Antibody Fv mutants against the phosphocarrier protein HPr

The target was the phosphocarrier protein HPr from Bacillota: MEKVTVTVVNAVGLHARPASLLTKLVKGFECDIEVYKNGNDNKRHQPKSILSIMALGAVQGDKLTFEAKGKDEKEAIKAIEDFVRNGCGE

The starting Fv, with VH and VL each numbered sequentially, was: VH: QVQLVQSGAEVKKPGASVKVSCKASGYPFAYFYIHWVRQAPGQGLEWMGRIFPFSDRAKYAPRLQDRVTMTRDTSTSTVYMELSSLRSEDTAVYYCARVDQMSLGYWGQGTTVTVSS VL: DVVMTQSPLSLPVTLGQPASISCKSSQSLVNNMGLNALNWFQQRPGQSPRRLIYWASNRDSGVPDRFSGSGSGTDFTLKISRVEAEDVGVYYCMQHLQTPLTFGQGTRLEIK

The two are predicted to dock like this:
Amino acid sequence: MEKVTVTVVNAVGLHARPASLLTKLVKGFECDIEVYKNGNDNKRHQPKSILSIMALGAVQGDKLTFEAKGKDEKEAIKAIEDFVRNGCGE
Amino acid sequence: QVQLVQSGAEVKKPGASVKVSCKASGYPFAYFYIHWVRQAPGQGLEWMGRIFPFSDRAKYAPRLQDRVTMTRDTSTSTVYMELSSLRSEDTAVYYCARVDQMSLGYWGQGTTVTVSS
Amino acid sequence: DVVMTQSPLSLPVTLGQPASISCKSSQSLVNNMGLNALNWFQQRPGQSPRRLIYWASNRDSGVPDRFSGSGSGTDFTLKISRVEAEDVGVYYCMQHLQTPLTFGQGTRLEIK
Repeated sequence: MEKVTVTVVNAVGLHARPASLLTKLVKGFECDIEVYKNGNDNKRHQPKSILSIMALGAVQGDKLTFEAKGKDEKEAIKAIEDFVRNGCGE
Repeated sequence: QVQLVQSGAEVKKPGASVKVSCKASGYPFAYFYIHWVRQAPGQGLEWMGRIFPFSDRAKYAPRLQDRVTMTRDTSTSTVYMELSSLRSEDTAVYYCARVDQMSLGYWGQGTTVTVSS
Repeated sequence: DVVMTQSPLSLPVTLGQPASISCKSSQSLVNNMGLNALNWFQQRPGQSPRRLIYWASNRDSGVPDRFSGSGSGTDFTLKISRVEAEDVGVYYCMQHLQTPLTFGQGTRLEIK
């Protein structure tokens, strides 16, 4: 299992377009991925589902923790960390 | 590890065009901006523009927007910068760079373009 | 466009002595997160630029701790606590708060 915590830096947070891009990025990996925000690990979301990511309600400044488990877990976590800290395509 | 490998040096005549390639590896190509920066001999750095490969959408420096085009080929993980109507002042080293920390964290090796009659 | 002004443009320094480079922006570089969108790059002769400092004060991986960045808003400083021979080159500040991205004119550091 690989894990990373990263801060949302884009002004608009994880709404429609950033959420869609994140979902498409993570669907390219075979591992299982979960995300939660601001240390609330009891309320987990699935970044491979756009509806689940939208429900996460992440805004600028939120700290997101991604956990990945599977054969490509390291590549997934690295790519997700890079993507989020570079503004989710914004 | 992130790598950016650029095409080789070019010599062009005034009025021609040049197309420089930047092949990326070590990361999910489509999801990260690639920028282009140039440097004339003995001069400073000039930002030319950036492209987001997923959407093929580019933004150009206003001073160059009439002459520069940035494109990509996702099947080869390659970005291209084409500069048309070349002038002697376009003689420069052209760099591609990938975004990191919302800035220019990874740089290609540079491509020398010489415009001479 | 955001204008970036470096001083000095030429900086001769004795080996082992400190060096300081100033960069001033025509407007504040603070983003919505309170971070300063300011980088420092080093360029050795014949090489690509290398990032030294990101977000005004964070040292990039592999950069010696003798390099430090400071400042906020419109005024920024790159310091080298003890100049070494390999520090010869041109140093650029760059803002990335808004497009077009803009660089300072460069500061040529030389050993005298």

All structures and binding changes were predicted by a computational model, and none was measured.

The first mutant carried VH Phe52Ser and Gln101Asp and showed a large loss of predicted affinity compared with the starting design, the initial reference. In that design, Phe52 in CDR-H2 lay against HPr Leu21 and Gly89, and Gln101 in CDR-H3 made a backbone hydrogen bond to HPr Asn86. The mutant could not be placed reliably on the target, and this comparison did not separate the two mutations.

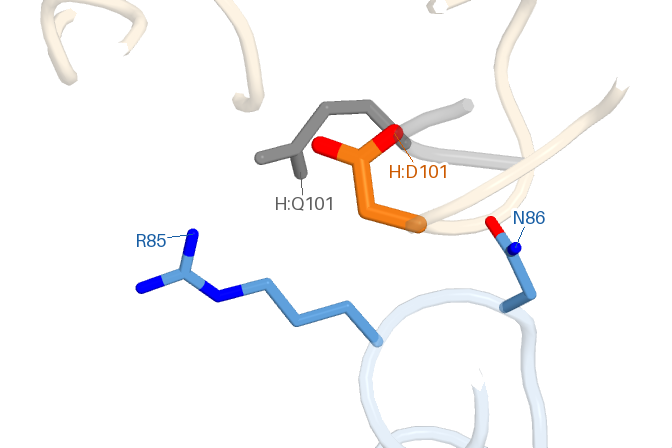
VH Gln101Asp is shown with the old side chain in gray, the new one in orange, and HPr Arg85 and Asn86 in blue. The close-ups each come from a single predicted structure, whose polar contacts are dashed; the text counts only contacts that most of the models share.

Incorporating VH Phe32Lys was predicted to reduce affinity sharply. This CDR-H1 phenylalanine had rested against HPr Asp82 and Phe83. Although lysine might have paired with the aspartate, no dependable complex emerged, suggesting that the site needed nonpolar contact more than a complementary charge.

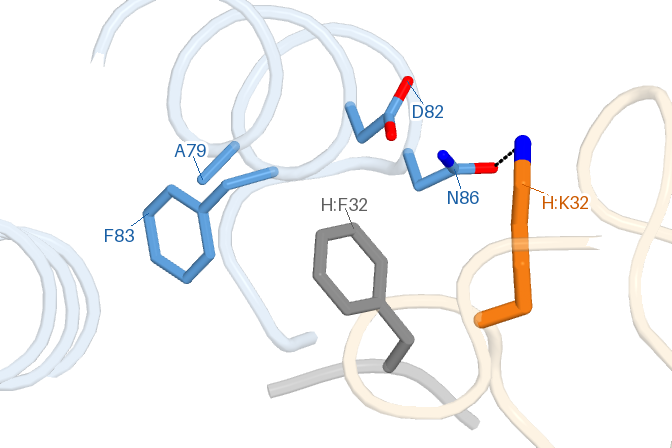
VH Phe32Lys is shown with HPr Ala79, Asp82, Phe83 and Asn86.

VH Phe32Tyr was modelled as a much worse binder. Tyrosine kept the ring that had met HPr Asp82 and Phe83 and added only a hydroxyl, yet the binding geometry became uncertain. The site may have lacked room for that group or a partner to satisfy it.

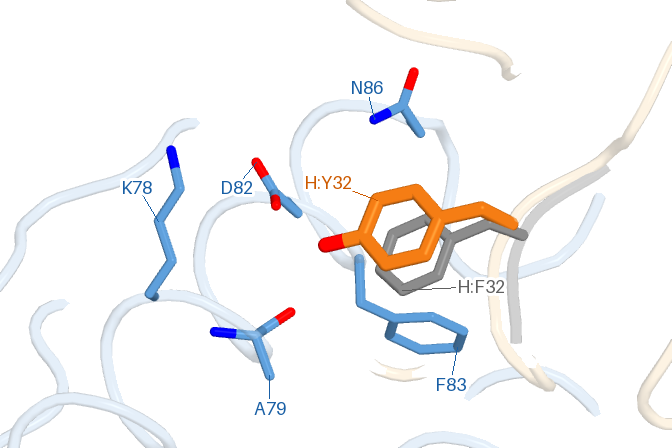
VH Phe32Tyr is overlaid on the reference pose near HPr Lys78, Ala79, Asp82 and Phe83.

When binding was assessed for VH Tyr31Met with Gln101Asp, the mutant was predicted to bind far less strongly than the reference. Tyr31 in CDR-H1 had covered HPr Lys24, Leu25 and Phe83, a patch that a flexible methionine might fill less well than a flat ring. With no trustworthy pose and position 101 also changed, the cost of methionine itself remained unknown.

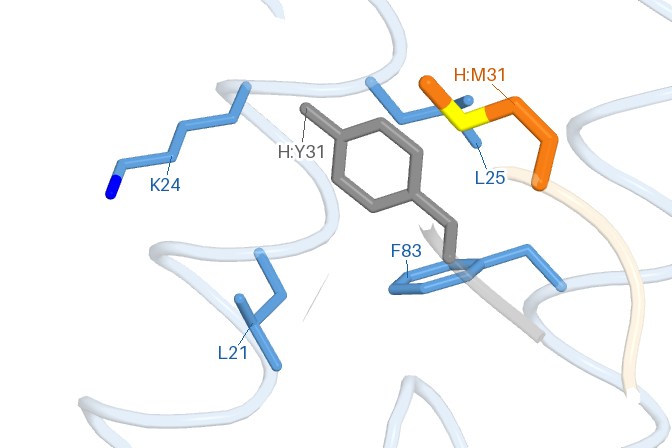
VH Tyr31Met is shown with HPr Leu21, Lys24, Leu25 and Phe83.

Relative to the reference, the binder carrying VH Tyr31Arg and Val99Ala showed a steep fall in computed affinity. Arginine brought a positive charge to a position beside HPr Lys24, while alanine shortened a CDR-H3 side chain that had touched HPr Asn86. Either could have contributed, and the model settled on no clear arrangement.

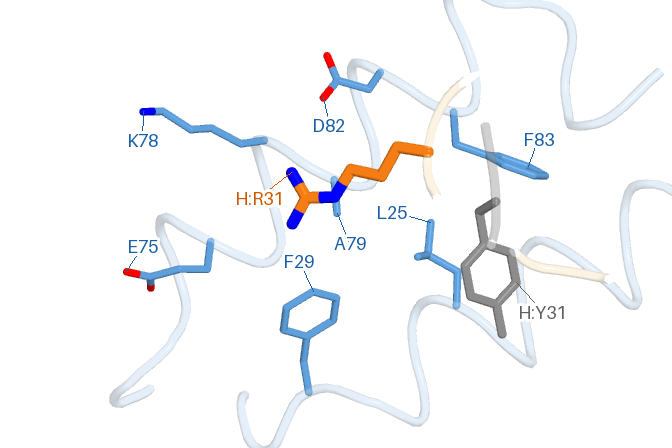
VH Tyr31Arg is shown with HPr Leu25, Phe29, Glu75, Asp82 and Phe83.

Introducing VH Phe52Ser alone was expected to lower affinity greatly. A small polar serine probably could not replace the ring's contact with HPr Leu21 and Gly89, and the complex was poorly defined. This mutation thus sufficed for a large predicted loss without any change at VH position 101.

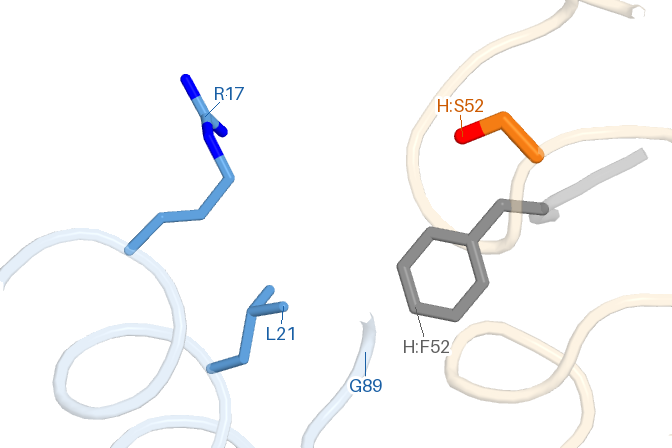
VH Phe52Ser is shown with HPr Arg17, Leu21 and Gly89.

The combination of VH Phe52Asp and Val99Ile was rated a far poorer binder by the model. It gave no credible pose. Aspartate removed the same ring and put a charge where HPr Leu21 offered a hydrocarbon surface, a plausible cause given the serine result. The effect of the larger isoleucine near HPr Asn86 was not isolated.

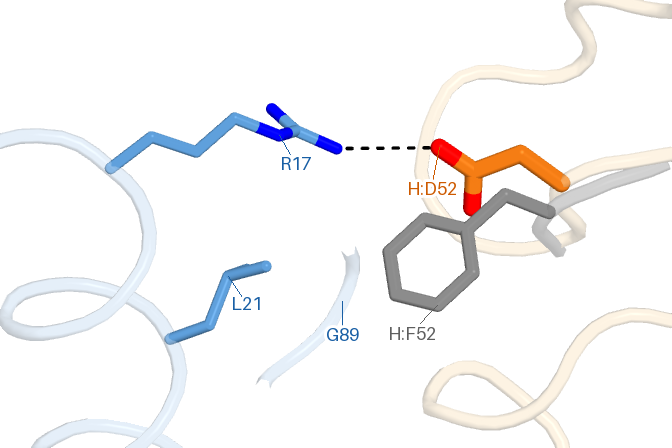
VH Phe52Asp is shown with HPr Arg17, Leu21 and Gly89.

Evaluated against the target, the VH Met102Gly mutant was computed to bind much more weakly than the reference. Met102 in CDR-H3 had contacted HPr Val9 and Asn86 and formed a backbone hydrogen bond to the latter. Glycine removed the side chain and may also have loosened the loop, although the complex was too uncertain to confirm this.

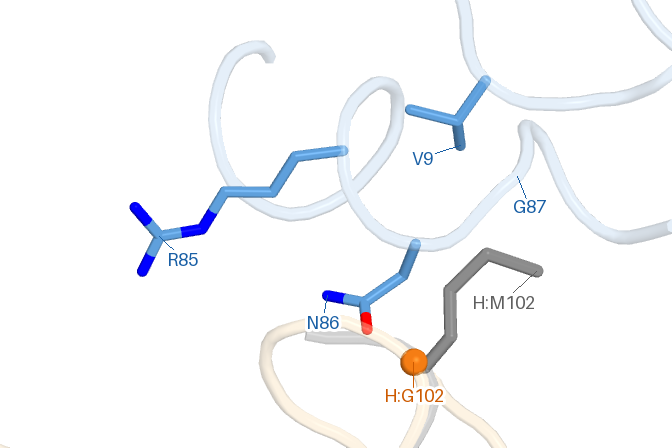
VH Met102Gly is overlaid on the reference pose near HPr Val9, Arg85, Asn86 and Gly87.

Compared with the reference, the binder carrying VH Gln101Tyr showed a large gain in predicted affinity. Glutamine had contributed only a backbone hydrogen bond to HPr Asn86. Tyrosine preserved that bond, and it also lay against HPr Arg85 and hydrogen-bonded to it. An aromatic ring offers a broad surface to arginine's long side chain, and this added engagement probably explained the gain. The mutant became the reference.

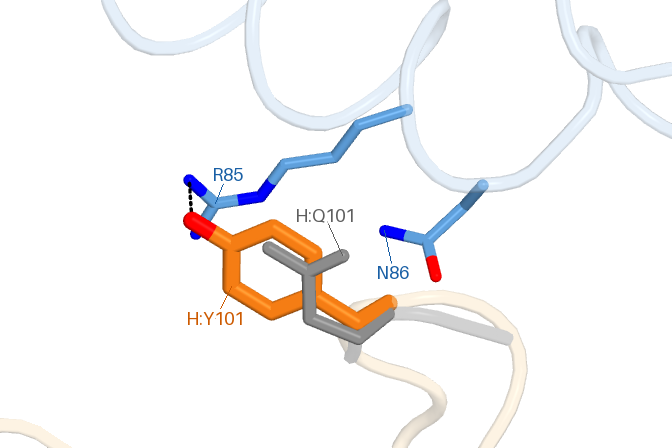
VH Gln101Tyr is shown with HPr Arg85 and Asn86.

Adding VH Tyr31Phe and Tyr33Phe was predicted to boost affinity. Both CDR-H1 residues lost a hydroxyl and kept their rings. Phe31 retained the contacts with HPr Lys24, Leu25 and Phe83. In the reference, Tyr33 had touched HPr Glu90 and hydrogen-bonded to the Gly89 backbone, whereas Phe33 simply rested against both. The contacts did not explain the gain, though burying less polar rings may have cost less in shedding water. Neither mutation could be credited alone, and both joined Tyr101 in the new reference.

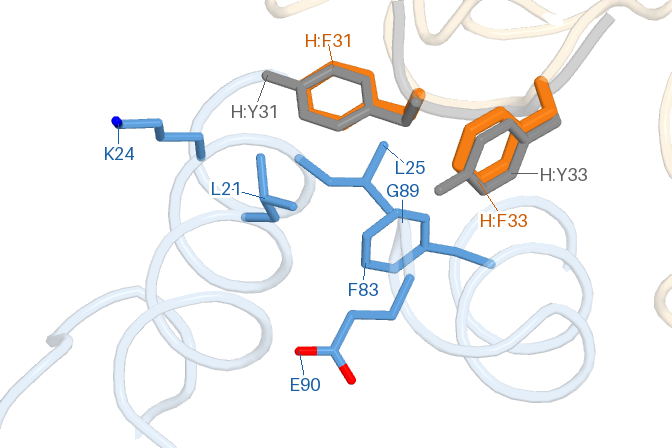
VH Tyr31Phe and Tyr33Phe are shown with HPr Lys24, Leu25, Phe83, Gly89 and Glu90.

VH Arg98Gly was classed by the model as a much weaker binder. Arg98, at the base of CDR-H3, had formed a salt bridge with HPr Asp82, and without it no reliable complex was found. Its charge may also have offset the repulsion between that aspartate and nearby VH Asp100.

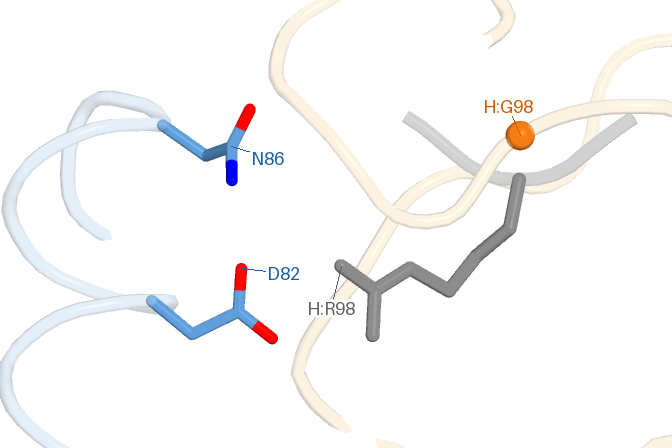
VH Arg98Gly is overlaid on the reference pose near HPr Asp82 and Asn86.

Binding was next assessed for VH Phe54Pro with Tyr101Glu and was predicted to be far weaker than that of the reference. Proline removed a CDR-H2 ring from HPr Leu21 and Lys24 and could have distorted the loop, while glutamate replaced the ring at HPr Arg85. The pose was unresolved, as was each mutation's share of the loss.

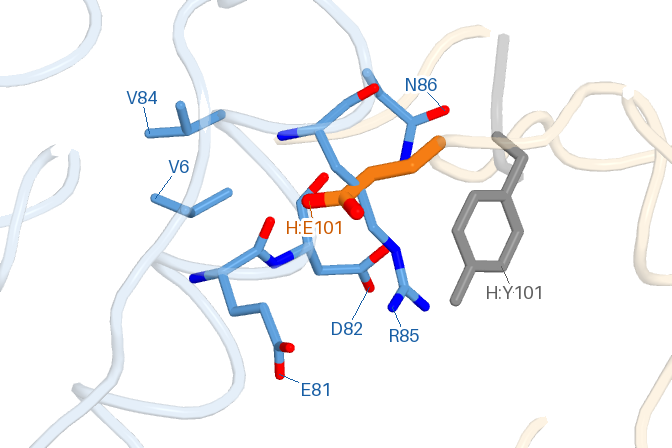
VH Tyr101Glu is overlaid on the reference pose near HPr Glu81, Asp82, Arg85 and Asn86.

Against the reference, the binder carrying VH Phe31Asp and Phe32Asp showed a large drop in modelled affinity. Adjacent rings that had both contacted HPr Phe83 became carboxylates, and no convincing interface formed. Lost hydrophobic contact and repulsion from HPr Asp82 were both plausible causes.

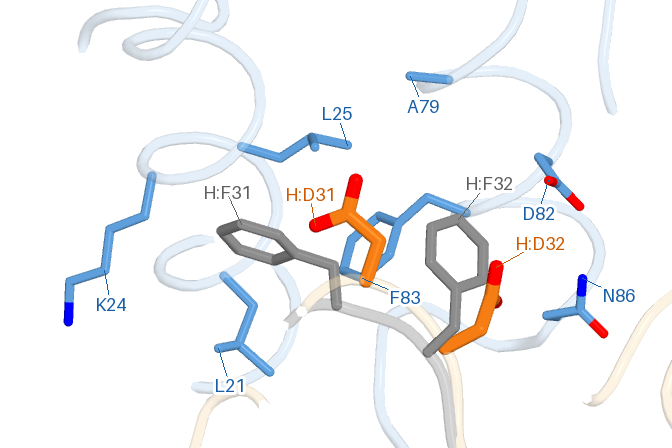
VH Phe31Asp and Phe32Asp are overlaid on the reference pose near HPr Lys24, Leu25, Asp82 and Phe83.

Incorporating VH Arg98Ser and Tyr101Trp was predicted to cut affinity severely. Serine could not maintain the salt bridge to HPr Asp82, and the binder's placement was doubtful. Because replacing Arg98 with glycine had already been so damaging, this mutant said little about whether tryptophan could suit HPr Arg85.

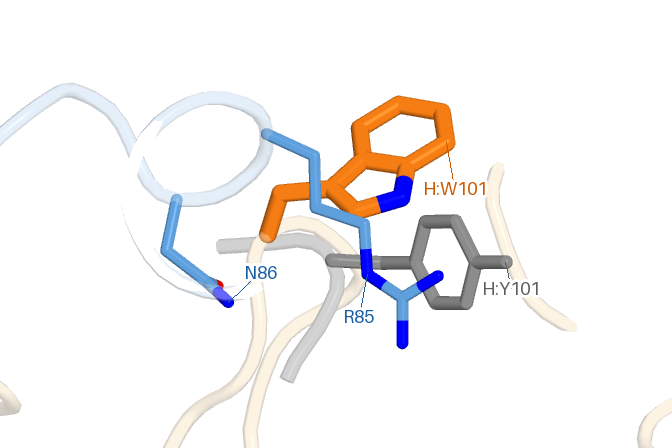
VH Tyr101Trp is overlaid on the reference pose near HPr Arg85 and Asn86.

VH Tyr101Asp on its own was computed to be a far worse binder. An acid might have seemed a natural partner for HPr Arg85, but it yielded no well-defined complex. The short aspartate probably lost the ring's packing while adding negative charge to a region that already held VH Asp100 and HPr Asp82.

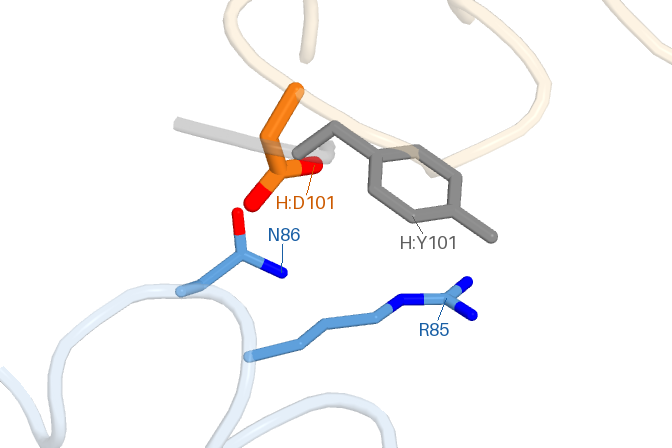
VH Tyr101Asp is overlaid on the reference pose near HPr Arg85 and Asn86.

On assessment, the mutant with VH Phe54Trp and Tyr101Ser was expected to bind much less strongly than the reference. Trp54 still met HPr Leu21 and Lys24. Ser101 touched HPr Arg85 but no longer hydrogen-bonded to it, and its backbone hydrogen bond went to HPr Asp82 instead of Asn86. Elsewhere, VH Phe32 gained contact with HPr Ala79, but VH Phe33 left HPr Glu90, VH Met102 left HPr Val9, and VH Asp100 lost a salt bridge to HPr Arg85. These scattered changes suggested that the whole interface had shifted.

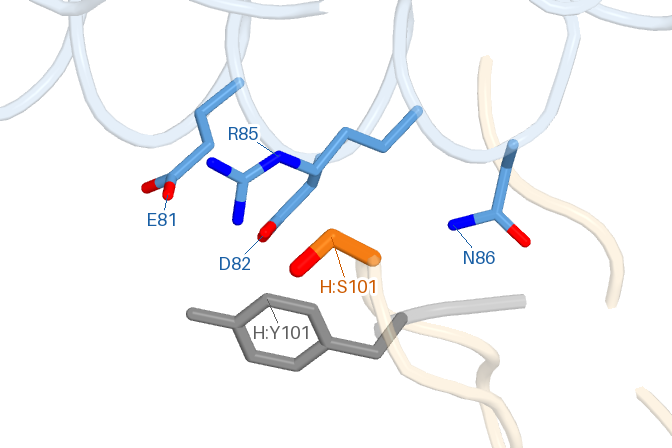
VH Tyr101Ser is shown with the reference binder overlaid on the mutant's pose, near HPr Glu81, Asp82, Arg85 and Asn86.

In comparison to the reference, the binder carrying only VH Phe54Trp showed essentially no change in predicted affinity. The larger ring touched the same HPr residues, Leu21 and Lys24, and was not carried forward. This tolerance pointed to Tyr101Ser as the likely source of the preceding loss.

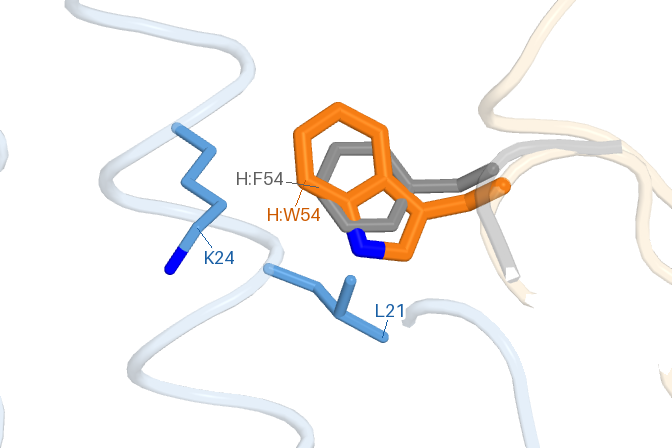
VH Phe54Trp is shown with HPr Leu21 and Lys24.

Introducing VH Phe32Leu was predicted to raise affinity. Leucine stayed against HPr Asp82 and exchanged the contact with HPr Phe83 for one with Asn86. Taken with the losses for lysine, tyrosine and the paired aspartates, this suggested a site that preferred a nonpolar side chain and fitted a smaller, branched one better than a ring. The mutation was retained.

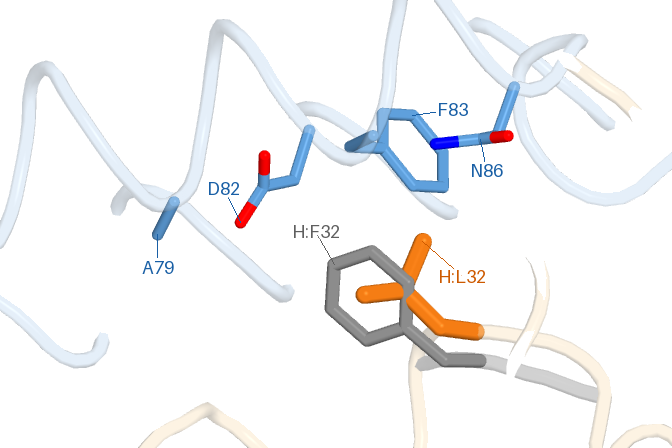
VH Phe32Leu is shown with HPr Ala79, Asp82, Phe83 and Asn86.

The best design overall combined VH Tyr31Phe, Phe32Leu, Tyr33Phe and Gln101Tyr with an unchanged VL. It was predicted to bind far better than the starting design, and its interface was modelled with confidence.

Its sequence was: VH: QVQLVQSGAEVKKPGASVKVSCKASGYPFAFLFIHWVRQAPGQGLEWMGRIFPFSDRAKYAPRLQDRVTMTRDTSTSTVYMELSSLRSEDTAVYYCARVDYMSLGYWGQGTTVTVSS VL: DVVMTQSPLSLPVTLGQPASISCKSSQSLVNNMGLNALNWFQQRPGQSPRRLIYWASNRDSGVPDRFSGSGSGTDFTLKISRVEAEDVGVYYCMQHLQTPLTFGQGTRLEIK

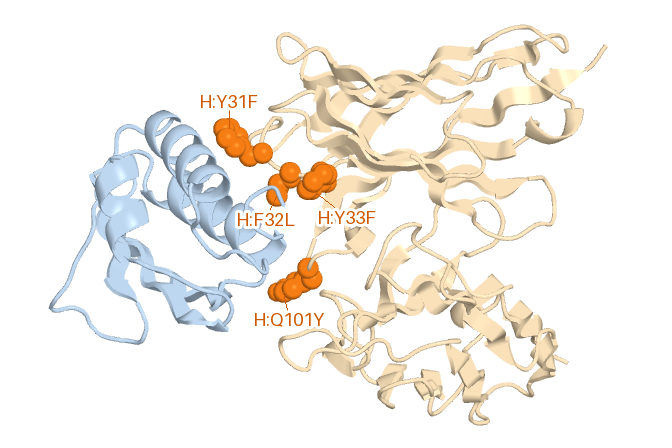
The whole final complex is shown with HPr in pale blue, the binder in pale orange, and the side chains that differ from the start as orange spheres.

The predictions favored an interface carried mainly by VH, with VL Met33 adding contact at HPr Val9 and Gln60. In CDR-H3, they favored tyrosine at 101 against HPr Arg85, arginine at 98 paired with HPr Asp82, and a nonpolar methionine at 102 reaching HPr Val9, with backbone hydrogen bonds from VH positions 100 to 102 holding HPr Asn86. In CDR-H1, they favored leucine at 32 and, as a pair, phenylalanines at 31 and 33, the former on HPr Lys24, Leu25 and Phe83 and the latter on Gly89 and Glu90. In CDR-H2, they favored aromatic cover for HPr Leu21, from phenylalanine at 52 and either phenylalanine or tryptophan at 54.

The clearest VH choices to avoid were lysine or tyrosine at 32, serine at 52, glycine at 98 or 102, and aspartate at 101, each of which caused a large predicted loss alone. Serine at 101 was probably also harmful. Every mutant that traded a contacting ring for a charged side chain was predicted to bind far worse, even where HPr offered an opposite charge nearby.